The target is a transketolase-like pyrimidine-binding domain-containing protein, or possibly a single domain of it, and the binder is a minibinder of 78 residues.

The target sequence: MRNTLDIFLSKYNNPDLYFLHADMWSFKKFTSRFPERCLNFGIQETNMVNVAGGLARSGKKVIIYGVAGFVYQRGYEQLKFSVVNYGKNVTIINAGHNGCYKRCGIGHLPDDDYRLMNALGVKCHEPEGRRSFLQTLVNCIRDDETNFIRLGWDNCDW

The starting binder: SINRRIIEGLEKSLKENKRSQKTDKTILKALKDKDSPESKREKKVLRKRIKKMSESMEEQKRLIKIYKKKLREEERNN

The predicted pose of the binder on its target:
């Protein structure tokens, strides 16, 4: 999953594009090519979301990469007030990493992320496969509004 | 400016990560003489977390240095 995104970011040379993450060390190609535009906030997801909102309000293209609920649940207040209300053009990429998708009949929180995003008025996407993901991502980067991209786990065709 | 915004965000994260790491180091020190299997596992988790926090903070310091240079250049040109 992350390898496709890393390669794309390393080749998508837009000086206004910023990639924000919290200890997602899998993005070495992008970090090596554009170290100034790959910002690591450690375990401080709420602060990451606030910075993303400010950058977007300043006209930058901002991508947030998160896993589980650390961005959309822990950072919900910041998404509401710093991103959706004041910032535009933030692309939120949220990946599952728990394996809950593999357990037949066991509900996982995918409907919780959509419920929370719907309450914020954020459009949600769930692309299937590498090409669909990249097309969705480019469309979200070019959009004037904040978008949420849900990535499947293990079953994503990267 | 965006440079100042990035610096402030990274400095806040650096300060908060330092505080979290200090707490973990304090807990690790309190477990120094505990040798149960549970205590050994907890110490291993704490050491790994402390190491990861150090790596994150070093990257944040590097970025802060880069953006402070950019801010000085921005202010010189204004």
């Amino acid at each position: 999953m992350r390898n496709t995104l890393d390669i794309f970011l390393s080749k998508y040379n837009n000086p206004d594009l910023y990639f924000l993450h919290a200890d997602m060390w899998s993005f070495k190609k992008f970090t090596s090519r554009f170290p100034e535009r790959c910002l690591n906030f450690g375990i401080q997801e709420t602060n990451m979301v606030n910075v993303a909102g400010g950058l977007a309000r300043s006209g930058k293209k901002v991508i947030i990469y998160g896993v589980a609920g650390f961005v959309y649940q822990r950072g919900y207040e910041q998404l509401k007030f710093s991103v959706v209300n004041y910032g535009k053009n933030v692309t939120i990429i949220n990946a599952g990493h728990n394996g809950c998708y593999k357990r037949c009949g066991i509900g996982h929180l995918p409907d919780d992320d959509y419920r929370l995003m719907n309450a914020l008025g954020v459009k949600c996407h769930e692309p299937e496969g590498r090409r669909s993901f990249l097309q969705t991502l480019v469309n979200c980067i070019r959009d004037d509004e904040t978008n949420f991209i849900r990535l499947g786990w293990d079953n994503c065709d990267w | 400016s965006i440079n100042r915004r990035i610096i402030e965000g990274l400095e806040k994260s650096l300060k908060e990560n330092k505080r979290s790491q200090k707490t973990d180091k304090t807990i690790l020190k309190a477990l120094k003489d505990k040798d149960s299997p549970e205590s050994k596992r907890e110490k291993k988790v704490l050491r790994k977390r402390i190491k990861k926090m150090s790596e994150s903070m070093e990257e944040q310091k590097r970025l802060i240095k880069i953006y402070k240079k950019k801010l000085r250049e921005e202010e010189r040109n204004n």

The site is a strand carrying the target's L39 and N40, the loops around it, with M24, E36 and F41 through Q44, and a helix bearing N47, V51 and L55. The binder's first helix runs from the target's L55 to Q44, while its second lies along N40, L39 and E36.

All the structures and binding outcomes here come from computation, and none from experiment. Each variant is compared with the parent sequence, meaning the best design so far.

We begin with S13R/E55N/Y67M, which comes out far behind in the prediction. In the parent, the binder's S13 rests against the target's F41 and Q44 and hydrogen-bonds to N47. Binder E55 lies on target W25, and binder Y67 bonds to the backbone of target E36. Arginine may be too large for the serine's place, and methionine lacks tyrosine's hydroxyl, but the variant cannot be placed reliably, so neither explanation can be checked.

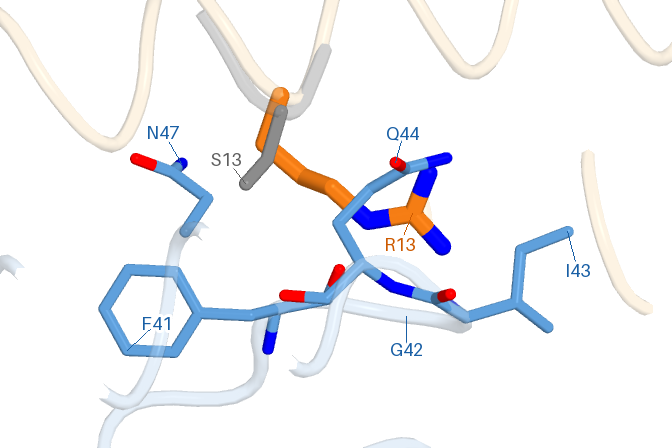
S13R, overlaid on the parent's pose near target F41, Q44 and N47, with the old side chain gray, the new one orange and target residues blue. Throughout, dashed lines are the polar contacts of just the one model drawn; the text follows the consensus of the predictions, so the two can differ.

For M53R/E55D/E59R, the predicted effect is negative. The binder's M53 originally grazes target I43, while its two glutamates lie against target W25, with E59 also hydrogen-bonding to N40. The edits put a charge beside a hydrophobic residue, shorten one acid and reverse the charge of the other. Any of these could matter, and no dependable pose emerges to distinguish them.

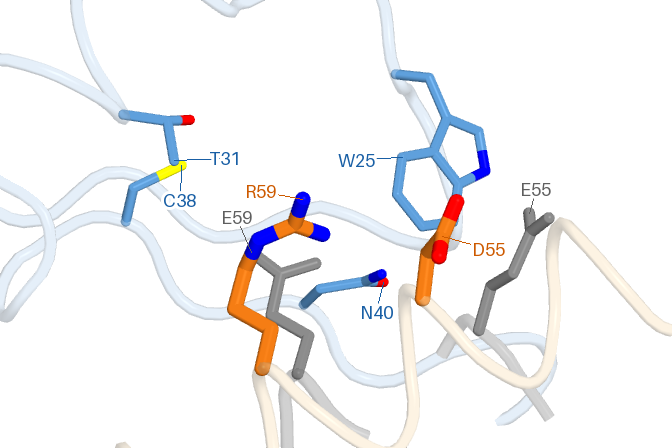
E59R and E55D, with target W25, T31, C38 and N40.

K12R makes no real difference to the prediction. The binder's lysine leans on target N47, and arginine keeps that contact while adding a hydrogen bond. An extra bond at a polar surface may be worth little, since water can supply one too.

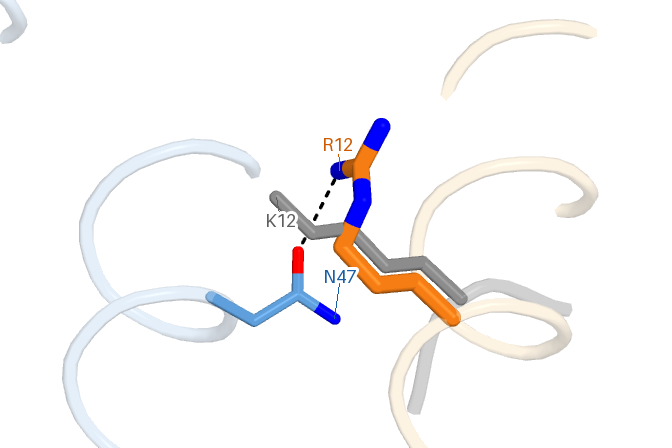
K12R beside target N47.

With E59D, the predicted effect is neutral. The shorter acid stays against target W25 but gives up the hydrogen bond to N40, while binder L63 picks up contact with target E36. The glutamate's bond appears dispensable.

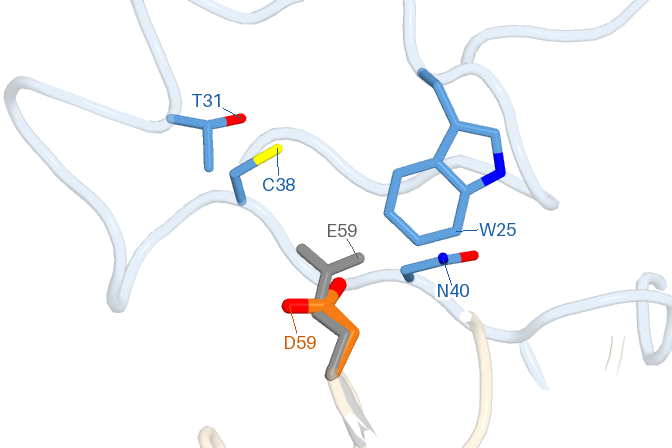
E59D among target W25, T31, C38 and N40.

S20T comes out level with the parent in the prediction. The binder's serine only brushes target I43 and Q44, and threonine brushes I43 alone. An added methyl group makes no substantial contact here.

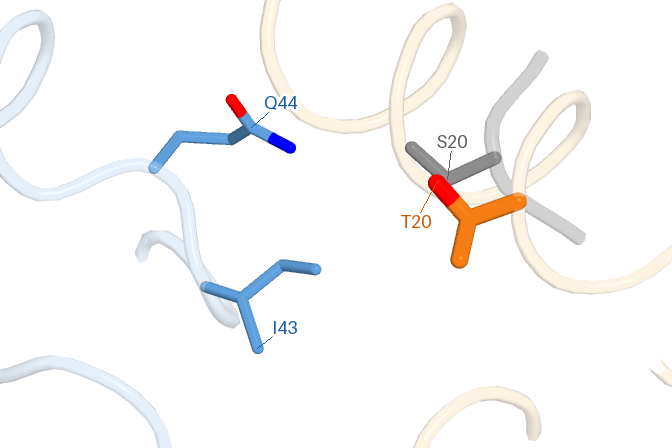
S20T near target I43 and Q44.

R62L also leaves the prediction essentially unchanged. The binder's arginine just reaches target P35, and leucine finds no lasting partner. In this parent, there seems to be little at that position to lose.

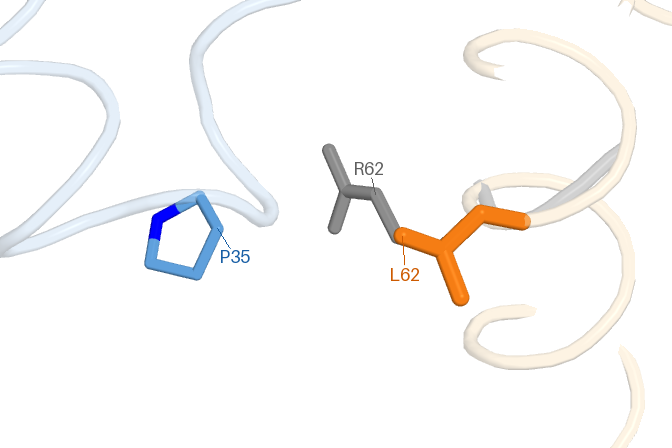
R62L near target P35.

Now take E16G/S20E/E59D, which comes out ahead in the prediction. Glycine removes the binder side chain that lay against target Q44, the new glutamate at 20 settles onto target I43, and D59 stays on target W25. Meanwhile the binder's unedited N17 gains hydrogen bonds to the backbone of target F41 and I43.

Perhaps clearing position 16 lets the helix sit closer to this loop, even though glycine usually makes a helix less stable. E59D was neutral alone, which points to the other edits or to the combination. All three are carried forward in the new parent sequence.

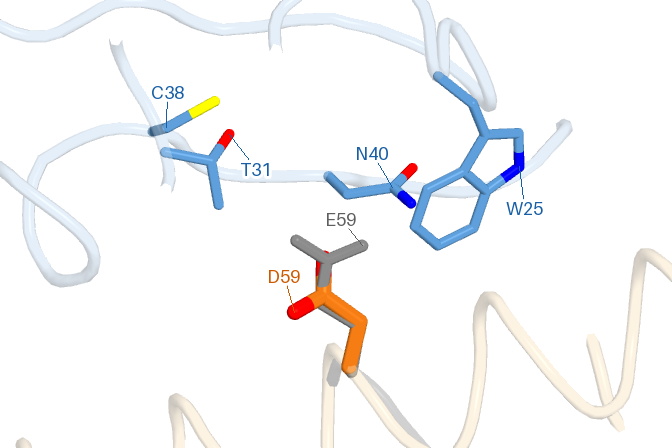
E59D, with target W25, T31, C38 and N40 drawn around it.

On that background, E20L has a neutral predicted effect. Leucine lies against target I43 just as the binder's glutamate did. This suggests that the contact depends on the carbon portion of the side chain and has no need of the charge.

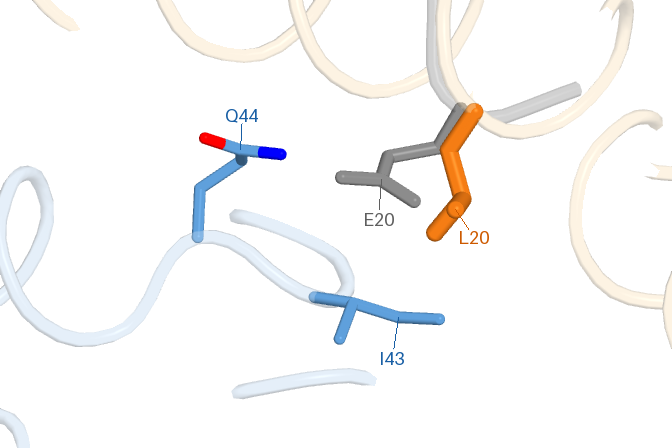
E20L beside target I43 and Q44.

The predicted effect of K12R/M53L/S56A is positive. Binder R12 keeps the contact with target N47. Where methionine only grazed target I43, leucine nestles against both I43 and M24, a good hydrophobic match. Alanine at 56 gives up serine's hydrogen bond to target D23 and sits lightly by N40 and G42.

Elsewhere, binder K52 meets target M24, N17 bonds to target Q44, and R62 bonds to the backbone of target P35, although binder I6 and S13 lose contact with target L39 and F41, respectively. Better packing around M24 is a plausible cause, but the edits at 53 and 56 are not tested separately. This variant becomes the parent sequence.

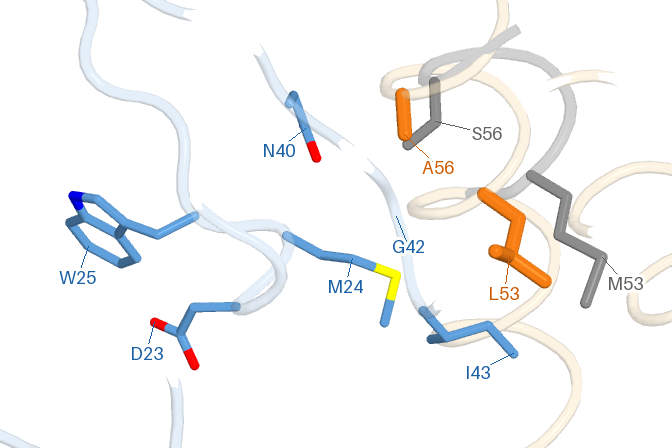
S56A and M53L, with target D23, M24, W25, N40, G42 and I43.

G9Q/N17A/R62Y falls far behind in the prediction. The binder's G9 sits close to target F41, N47 and V51, where a glutamine may not fit. Alanine cannot reproduce binder N17's side-chain hydrogen bonds to the target's F41–Q44 loop, and tyrosine replaces the arginine that bonded to target P35. With no trustworthy pose for the variant, crowding and lost bonds both remain possible explanations.

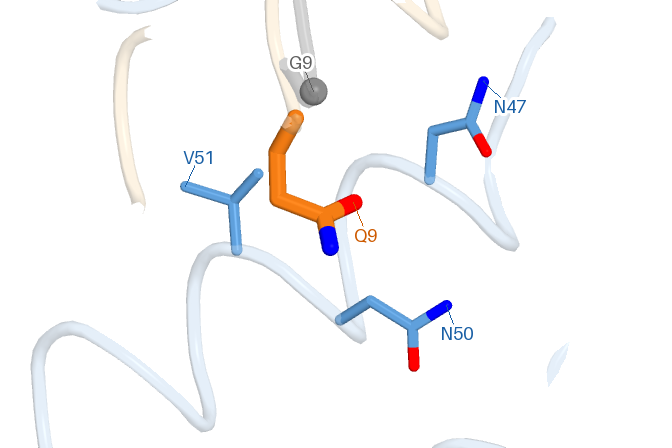
G9Q facing target N47, N50 and V51.

L10S/K52Y/L63R ends up about even in the prediction, despite considerable rearrangement. Serine loses the binder leucine's contact with target F41, and R63 keeps target L39 but lets go of E36. Tyrosine at 52 spreads over target D23, M24 and G42, hydrogen-bonding to N40 and to the backbone of D23 and G42. Binder L53, however, leaves target M24. Gains and losses may be cancelling, so we cannot call each edit harmless.

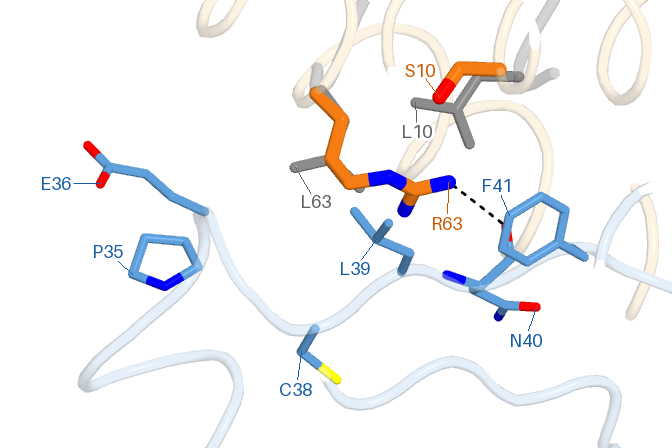
L63R and L10S, with target P35, E36, L39 and F41 among the residues drawn.

With G16E/L53M/I66L, the predicted effect is negative. Two of these edits restore starting residues: the binder's glutamate lies on target Q44 again, and its methionine loses target M24 and only skims I43. Leucine at 66 contacts target E36 as isoleucine did. The result fits a preference for glycine at 16, leucine at 53, or both, though I66L may contribute.

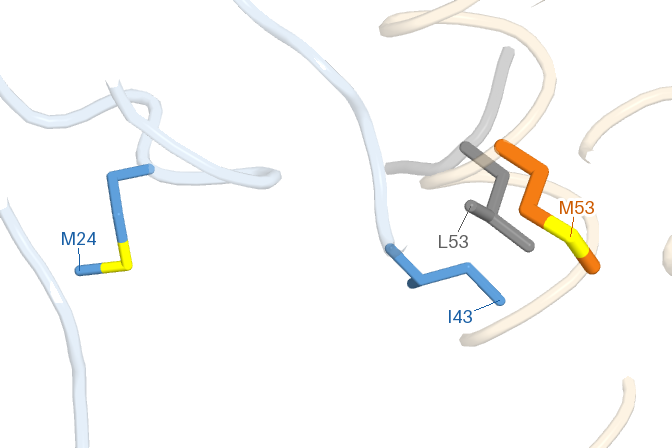
L53M next to target M24 and I43.

I6L/G9I/L53F lands well behind the parent in the prediction. Binder I6 had rested on target L55, G9 beside target N47 and V51, and L53 against target M24 and I43. All the replacements are hydrophobic, but they change shape or add bulk, and no reliable pose results. Both variants that enlarge G9 fare very poorly, which suggests a tight space there, although each carries other edits.

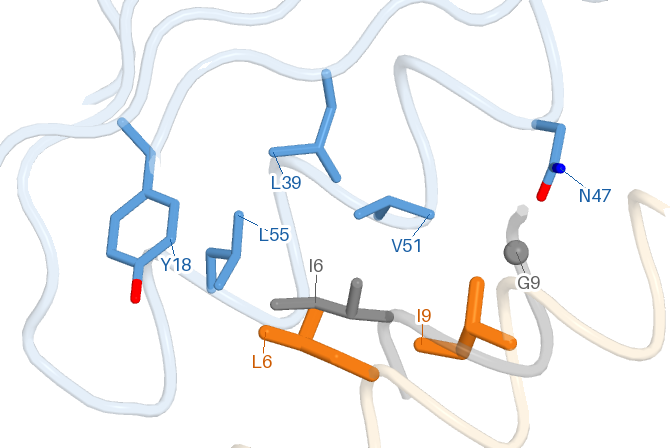
I6L and G9I, with target Y18, L39, N47, V51 and L55.

R5T comes out ahead in the prediction. The binder's arginine lay on target G54, with its positive charge near target R57. Threonine removes that pairing of like charges and fits against both V51 and G54. Binder I6 regains target L39, and binder I2 trades target S58 for L55.

Here a single edit earns the credit. Relief of repulsion may help, but the approach to R57 also vanished in L10S/K52Y/L63R without a net gain, so the closer packing may matter too. R5T joins the parent sequence.

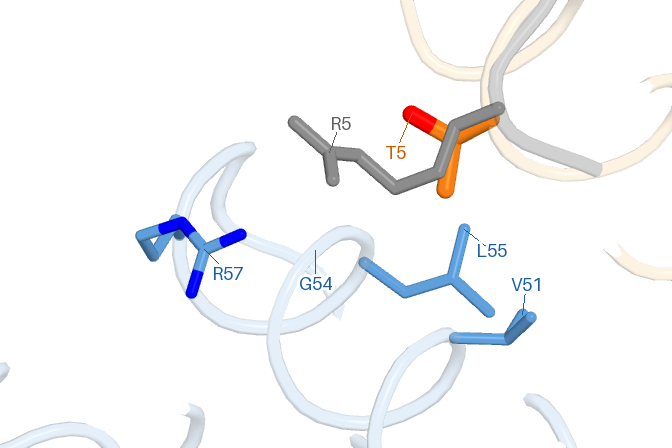
R5T among target V51, G54, L55 and R57.

For K29E, the predicted effect is negligible. Neither the binder's lysine nor the glutamate keeps any contact with the target, which probably explains why a full charge reversal is tolerated.

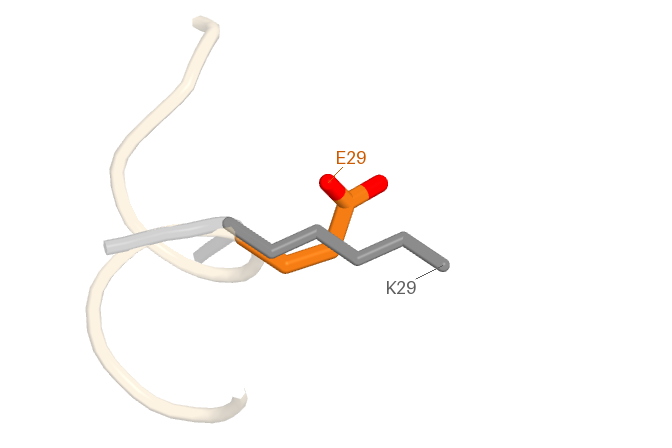
K29E, with no target residue near enough to draw.

N17Y/K48N/R62L comes out behind in the prediction. Tyrosine at 17 reaches target D23, N40 and G42 and makes new hydrogen bonds, but abandons asparagine's bonds to F41, I43 and Q44. Neighbouring contacts shift as well: binder S13 swaps target Q44 and N47 for F41, and binder E20 leaves target I43.

Binder position 48 stays clear of the target, while L62 loses the bond to target P35. N17Y is the likeliest cause, though R62L was neutral only in a parent that lacked that P35 bond.

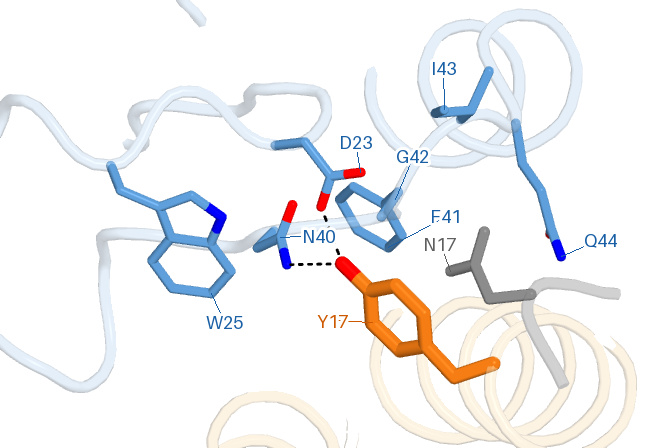
N17Y, with target D23, W25 and N40 through Q44.

E20N matches the parent in the prediction. The binder's asparagine keeps the contact with target I43 and adds a hydrogen bond to Q44. As with K12R, an additional polar contact brings no clear benefit.

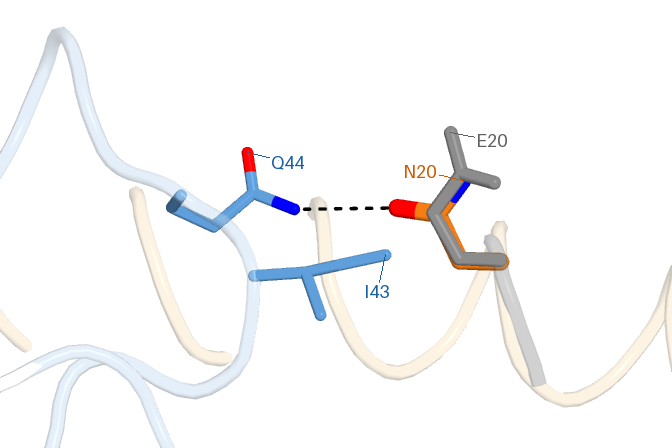
E20N alongside target I43 and Q44.

The best design overall is therefore the parent sequence carrying R5T/K12R/E16G/S20E/M53L/S56A/E59D. It comes out far ahead of the starting binder in the prediction, with a confidently modelled interface.

Its sequence: SINRTIIEGLERSLKGNKREQKTDKTILKALKDKDSPESKREKKVLRKRIKKLSEAMEDQKRLIKIYKKKLREEERNN

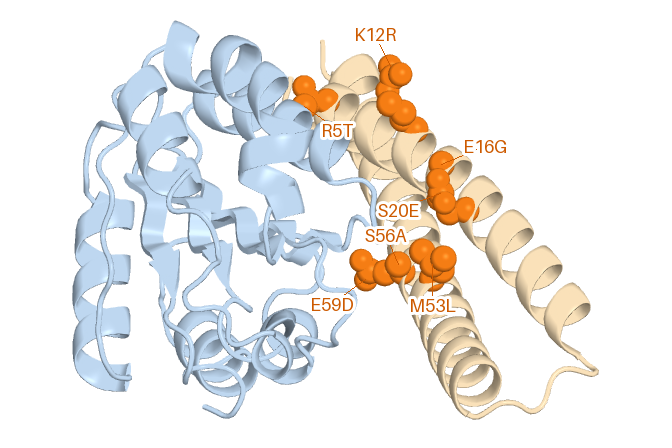
The final complex, with the target pale blue, the binder pale orange and the side chains that differ from the start as orange spheres.

So what does this target want? On the binder's first helix, the predictions favor I2 and I6 against the target's hydrophobic Y18, L39 and L55 patch, and a compact, uncharged threonine at 5 against target V51 and G54. They favor small residues at binder positions 9, 13 and 16, near target N47 and Q44, and an asparagine at 17 to hydrogen-bond with the target's F41–Q44 loop. Binder position 20 is more forgiving, with glutamate, leucine and asparagine all able to rest on target I43.

On the second helix, the predictions favor leucine at 53 against target M24 and I43, accompanied by alanine at 56. Binder D59 and Q60 bond to the backbone of target N40 in the final model, and R62 to that of P35. Binder L63, I66 and Y67 gather around target E36, which forms a salt bridge with binder K70, though the individual worth of these contacts is untested.

The predictions argue against bulk at binder positions 9 and 13, replacing N17, and a positive charge near target R57. Apart from R5T, these warnings and most of the preferences rest on combined edits, so they remain inferences. Overall, the predictions favor a close fit to the target's loop and hydrophobic patches over simply adding hydrogen bonds.